The binder covered a patch of tRNA acetyltransferase TAN1 from Thermococcaceae formed by two helical stretches and the loops beside them. On this surface, exposed aromatic and aliphatic side chains lay among acidic and basic ones.

Target sequence: MVVLIVTCPPGREGDAILELEWALDRVRVRGTDWRGLLVVESSLPKSEAIERLKRFETQAIQRVVPLDLIVQASPEGIEAAALELMRDKTGTFAVRARVRGNKKLKGMELERKIGGAIVRAYGLRVNLTDPDWTLAIEVLGKKAGVGVLGRGEVLKFEVAD

Starting binder, an 89-residue minibinder: DEEAEELIELAKELLEKLEEAVKKSGNEKLLFTFENIKRNFRRGIENLSNNSSDDPEFARLLAKFERLIKYAKRFLKKAERKEERRRRQ

The binder's second helix lay against the target's Trp22 and its Arg55 to Glu57 segment, while the third reached across Asp15, Leu18, Glu19 and Gln59. All structures and effects on binding described here were computed, not measured, and reflect how a structure prediction model judged the interface. Each mutant was built from the current lead, initially the starting binder, and compared with it.

## Mutant 1: I37W/R85K

With I37W/R85K, predicted affinity was far lower. The binder's Ile37, on helix 2, had rested against the target's Trp22, while Arg85 on helix 3 only grazed the target's Glu158. The model found no reliable pose, so the new contacts were unknown. A bulky indole may have crowded Trp22, although neither swap was tested alone.

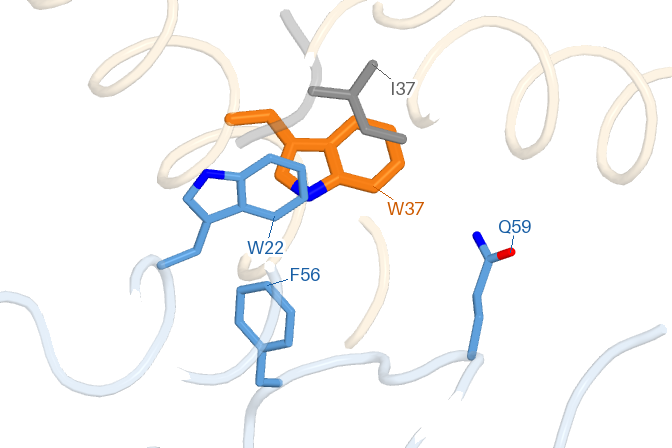
I37W near the target's Trp22, Phe56 and Gln59, with the old side chain gray, the new one orange and target residues blue. Each close-up shows one of several predicted models, with close polar atoms joined by dashes; a bond that most other predictions lack is treated as absent in the text.

## Mutant 2: R67S/Y71H

R67S/Y71H came out far behind in the prediction. On helix 3, the binder's Tyr71 had touched the target's Asp15, Leu18, Glu19, Trp22 and Gln59, with hydrogen bonds to Glu19 and Gln59. The binder's Arg67 had merely brushed the target's Gly14 and Asp15. No convincing complex emerged, perhaps because the smaller, more polar histidine covered Leu18 and Trp22 poorly.

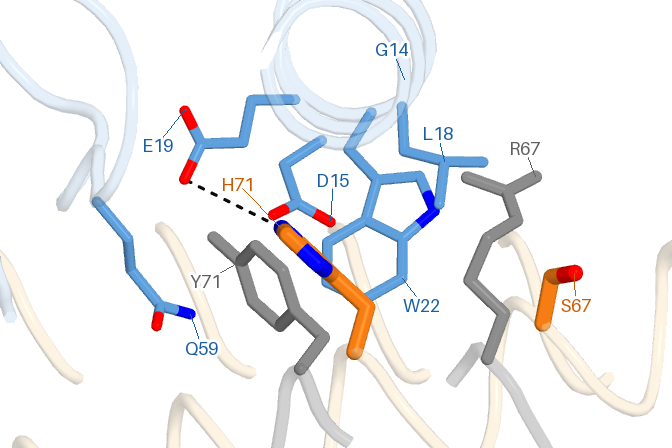
R67S and Y71H among the target's Gly14, Asp15, Leu18, Glu19 and Trp22.

## Mutant 3: Y71T/K78Y/K82N

The model rated Y71T/K78Y/K82N much less likely to bind and could not place it with confidence. Lys78 and Lys82, both on the binder's third helix, had formed salt bridges with the target's Glu57. Both charges disappeared just as position 71 shrank to a short, polar threonine, so the cost could not be assigned to one swap.

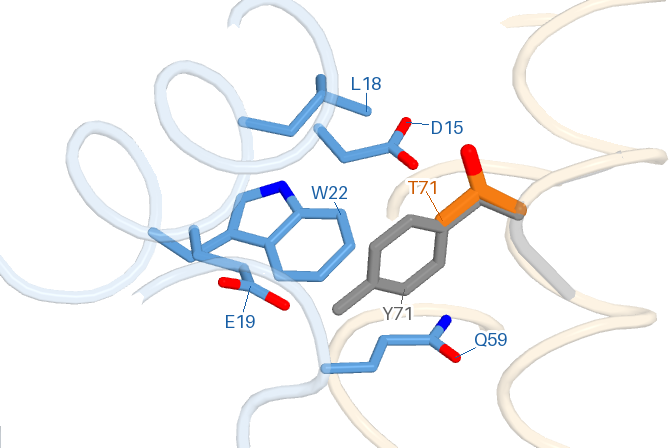
Y71T, laid onto the earlier design's pose, beside the target's Leu18, Glu19 and Trp22.

## Mutant 4: K29I/L30K

Predicted binding was reduced by K29I/L30K, on helix 2. The binder's Lys29 had lain against the target's Glu57 and shared a backbone hydrogen bond with it, whereas Ile29 made no lasting contact. Lys30 still touched Glu57, as leucine had, but formed no salt bridge. The binder's Lys78 also lost a hydrogen bond to the backbone of the target's Glu158. Short, branched isoleucine may have lacked the reach of lysine.

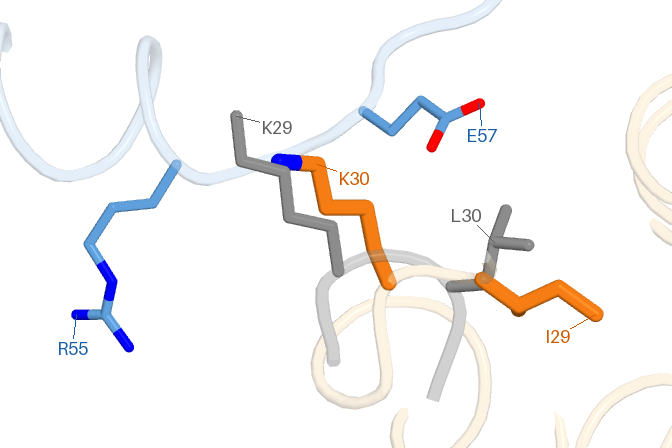
K29I and L30K near the target's Arg55 and Glu57, with the old binder laid onto the new pose.

## Mutant 5: K29H/R74M

K29H/R74M was expected to be a much weaker binder, and its pose was uncertain. On helix 3, the binder's Arg74 had paired with the target's Asp15, despite lying close to the target's positive Arg12. Methionine offered length without the charge needed for that salt bridge. Histidine at binder position 29 may also have disturbed the contact with the target's Glu57.

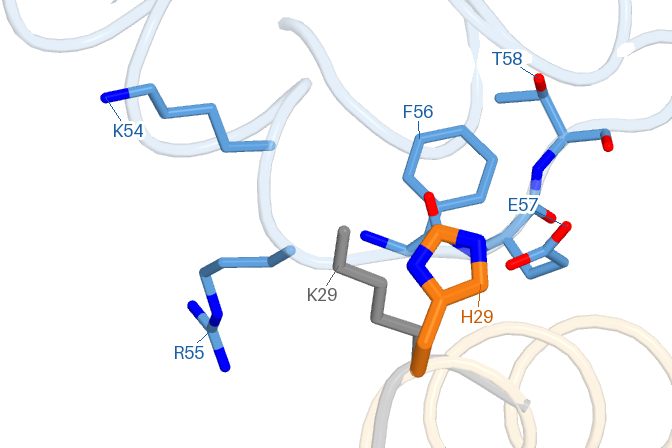
K29H, laid onto the earlier design's pose, beside target residues Lys54 to Thr58.

## Mutant 6: Y71E/K78Y/R81Y

For Y71E/K78Y/R81Y, predicted affinity fell sharply, with no dependable pose. Glutamate at binder position 71 would have brought a negative charge toward the target's Asp15 and Glu19, a plausible source of repulsion. Tyrosine at 78 could not keep the salt bridge to the target's Glu57, while the binder's Arg81 had hardly reached the target's Ala160 and Asp161.

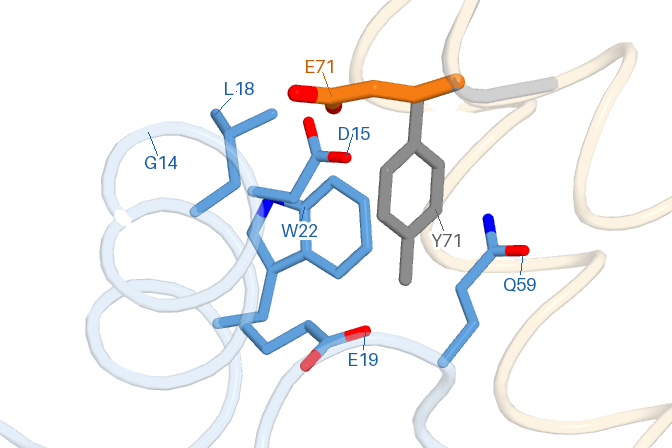
Y71E, laid onto the earlier design's pose, near the target's Asp15, Leu18, Glu19 and Trp22.

## Mutant 7: R67L/R74D

R67L/R74D finished well behind the current lead in the prediction. The model settled on no clear pose. Since the binder's Arg67 had made so little contact, the charge reversal at 74 seemed the likelier cause. Aspartate might have suited the target's Arg12, but it would have repelled the target's Asp15, the former salt-bridge partner.

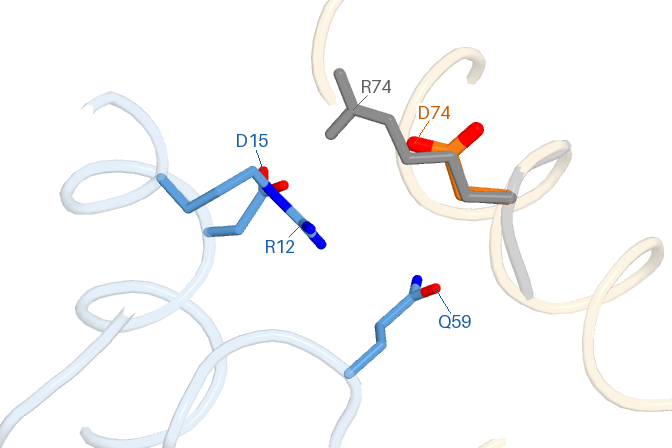
R74D, laid onto the earlier design's pose, with the target's Arg12, Asp15 and Gln59.

## Mutant 8: N40M/Y71H/R81N

By the model, N40M/Y71H/R81N was far less likely to bind. The binder's Asn40, on helix 2, and Tyr71 had both touched the target's Trp22, whereas Arg81 was peripheral. No trustworthy pose showed what replaced those contacts. Histidine at 71 had now accompanied a large loss in two different combinations, which cast suspicion on it without isolating it.

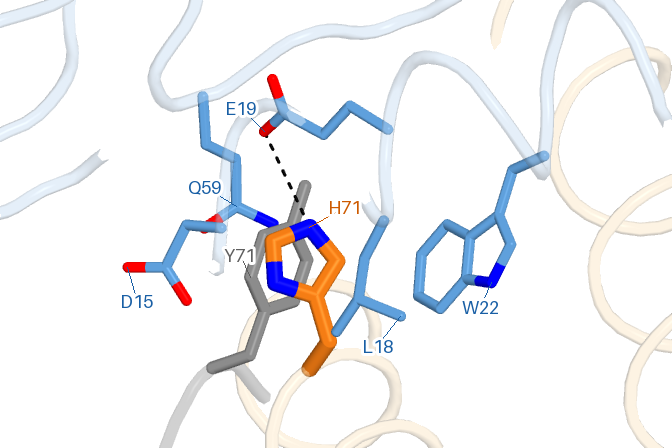
Y71H with the target's Asp15, Leu18, Glu19, Trp22 and Gln59.

## Mutant 9: E28L/R67M/F75Y

Predicted binding dropped steeply with E28L/R67M/F75Y, leaving the pose unresolved. The binder's Glu28, on helix 2, had no consistent target contact, and Arg67 had very little. Phe75 on helix 3, however, had pressed against the target's Glu57 and made a backbone hydrogen bond with its Gln59. Tyrosine's extra hydroxyl may have found no room there, though the contacts did not establish this.

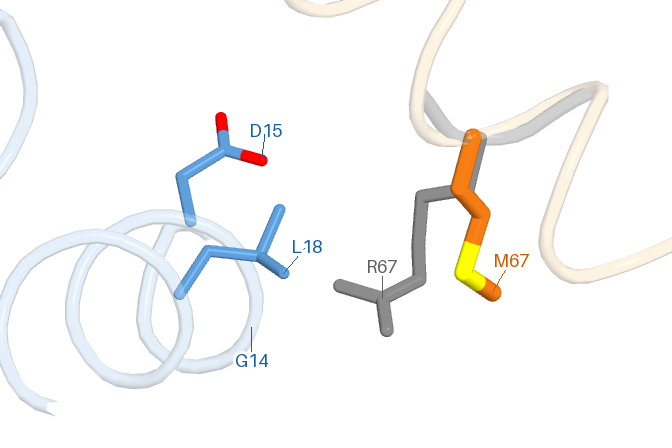
R67M, laid onto the earlier design's pose, near the target's Gly14, Asp15 and Leu18.

## Mutant 10: L68M/R74K

With L68M/R74K, predicted affinity was far higher, and this mutant became the current lead. On helix 3, the binder's Leu68 had only skimmed the target's Trp22, but the longer, flexible methionine settled against both Leu18 and Trp22. Lys74 kept the salt bridge to the target's Asp15 and no longer pressed against the target's Arg12, although the like charges remained close. Fuller hydrophobic coverage and less crowding of Arg12 could both have helped.

Helix 2 adjusted as well. The binder's Lys29 gained contacts with the target's Arg55 and the backbone of Lys54, and the binder's Thr33 took over from Phe32 in touching the target's Phe56.

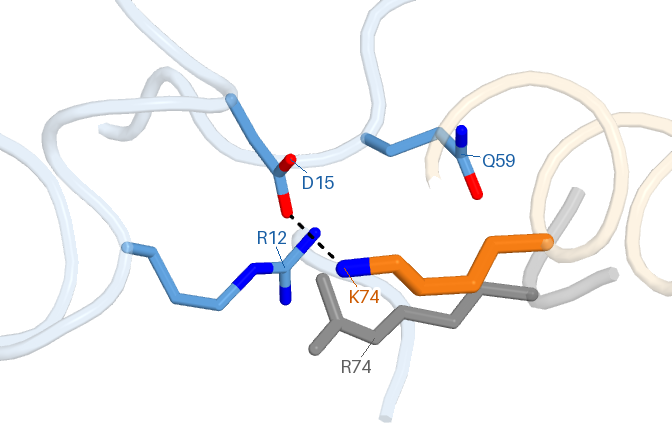
R74K beside the target's Arg12, Asp15 and Gln59.

## Mutant 11: E16A/Y71L/K78I

E16A/Y71L/K78I came out ahead in the prediction and replaced the current lead, carrying the two previous swaps with it. The binder's Leu71 kept contact with the target's Asp15, Leu18 and Trp22 but gave up tyrosine's hydrogen bonds. Ile78 lay against the target's Gln59, and the salt bridges from binder positions 78 and 82 to the target's Glu57 both vanished. Position 16, on helix 1, stayed clear of the target.

Meanwhile the binder's Phe32 gained contacts with the target's Arg52 and Phe56, and the binder's Arg39 came near the like charge of Arg52. The lost polar bonds were thus dispensable in this combination, which suggested that a good nonpolar fit mattered more.

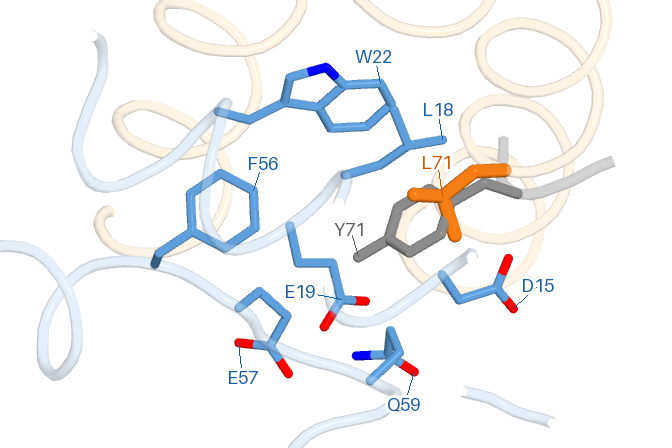
Y71L among the target's Asp15, Leu18, Glu19, Trp22 and Gln59.

## Mutant 12: F32Q/T33K

F32Q/T33K greatly reduced predicted binding. On helix 2, the binder's Phe32 had nestled against the target's Arg52, Arg55 and Phe56. Thr33 had touched the target's Phe56 and Glu57 and hydrogen-bonded to the Glu57 backbone. With no credible pose to inspect, the likely explanation was that glutamine lacked the ring's flat surface and lysine could not copy threonine's short-range bond.

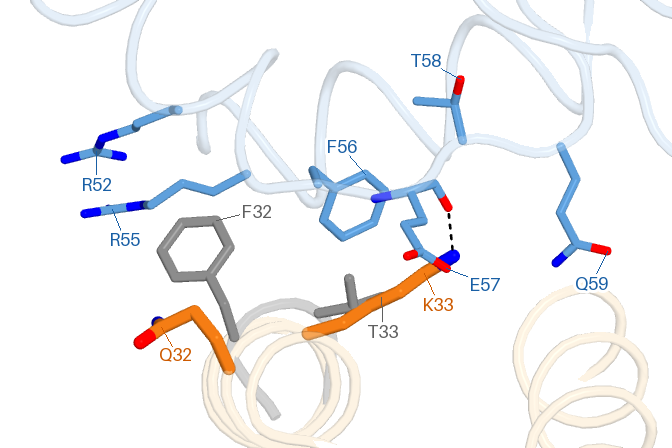
F32Q and T33K beside the target's Arg52, Arg55, Phe56 and Glu57.

## Mutant 13: F32E/T33R

The prediction made F32E/T33R a far weaker binder than the current lead. On paper the charges matched, with the binder's Glu32 near the target's Arg52 and Arg55, and its Arg33 near the target's Glu57. Yet no secure pose appeared. Charge pairing apparently could not replace the close fit of phenylalanine and threonine.

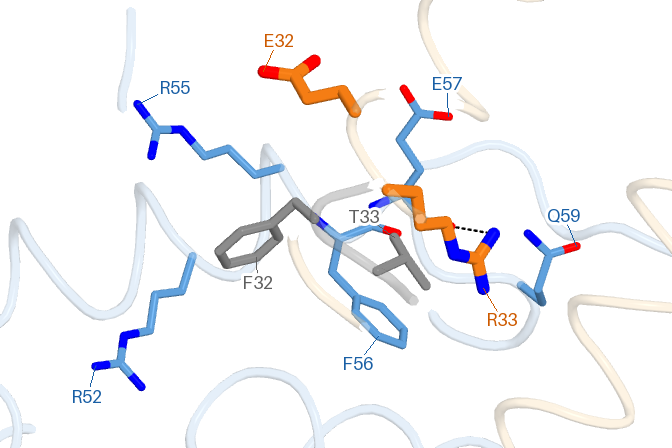
F32E and T33R with the target's Arg52, Arg55, Phe56 and Glu57.

## Mutant 14: K29Y/F32Y

Predicted affinity was much lower for K29Y/F32Y, and the binder shifted on the target. Tyr29 touched the target's Glu51 and Arg55, losing lysine's contacts with Phe56 and Glu57. Tyr32 hydrogen-bonded to the target's Arg52 but left Arg55 and Phe56. The binder's Leu30 and Thr33 also let go of the target's Glu57. New hydrogen bonds from the binder's Asn36 to the backbone of the target's Trp22 and Leu24 seemingly did not compensate for releasing that loop.

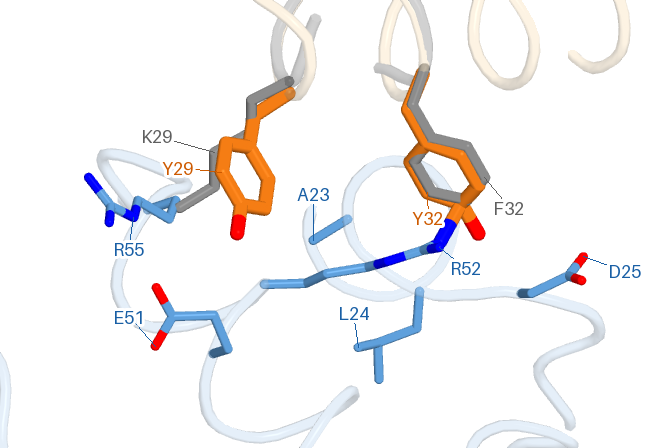
K29Y and F32Y near the target's Glu51, Arg52 and Arg55, with the old binder laid onto the new pose.

## Mutant 15: F32E/N36D/L71V

F32E/N36D/L71V was much less likely to bind, by the model, which offered no firm pose. The binder's Phe32 again lost its ring, and Asn36, which had touched the target's Trp22 and Phe56, became charged beside those aromatics. Valine at 71 may have been too short to span the target's Asp15, Leu18 and Trp22 as leucine had. Any of the three could have contributed.

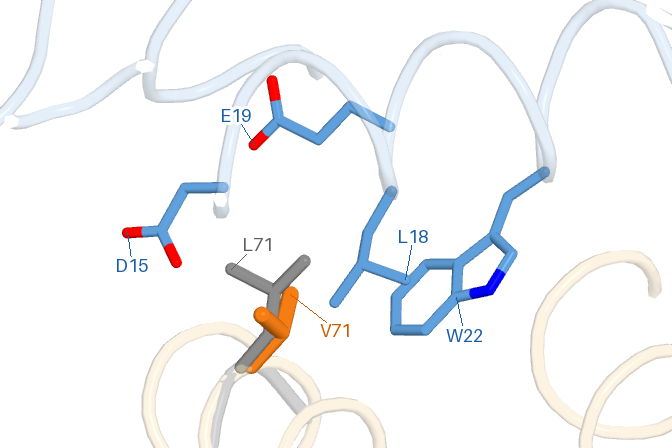
L71V, laid onto the earlier design's pose, near the target's Asp15, Leu18, Glu19 and Trp22.

## What this target wants from a binder

The best design was mutant 11, which carried E16A/L68M/Y71L/R74K/K78I. It had a confidently modelled interface and came out far ahead of the starting binder in the prediction.

Final sequence: DEEAEELIELAKELLAKLEEAVKKSGNEKLLFTFENIKRNFRRGIENLSNNSSDDPEFARLLAKFERMIKLAKKFLKIAERKEERRRRQ

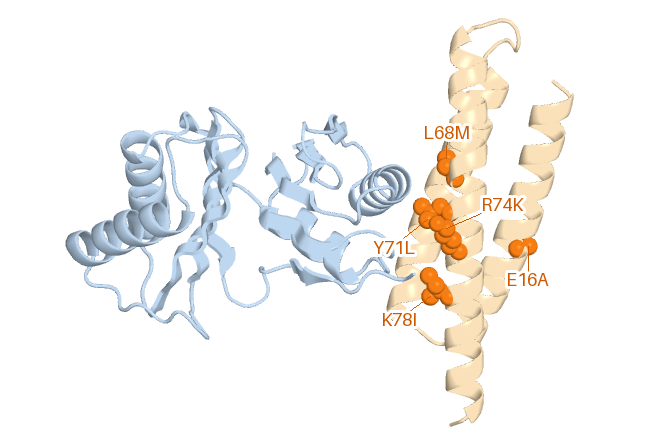
The whole final complex, with the target pale blue, the binder pale orange and the side chains changed from the start as orange spheres.

The predictions favored nonpolar coverage of the target's Leu18 and Trp22 by methionine at binder position 68 and leucine at 71. The binder's Asn36, Ile37, Asn40, Phe41 and Phe75 also surrounded Trp22. Along the target's Arg55 to Glu57 segment, the preferred binder residues were a long lysine at 29, phenylalanine at 32 and a small, hydrogen-bonding threonine at 33. Nearby, the binder's Phe75 and Ile78 covered the target's Gln59.

Around this center, the model favored a positive side chain at binder position 74, with lysine facing the target's Asp15. The binder's Arg43 and Lys64 also paired with the target's Asp25 and Glu21, respectively, though neither was varied. Salt bridges to the target's Glu57 were not required.

The predictions argued against small or strongly polar residues at binder position 71, loss of the positive charge at 74, polar replacements for Phe32, long basic side chains at 33, and extra bulk at 37 or 75. Because every mutant combined several swaps, these preferences remained inferences about each position.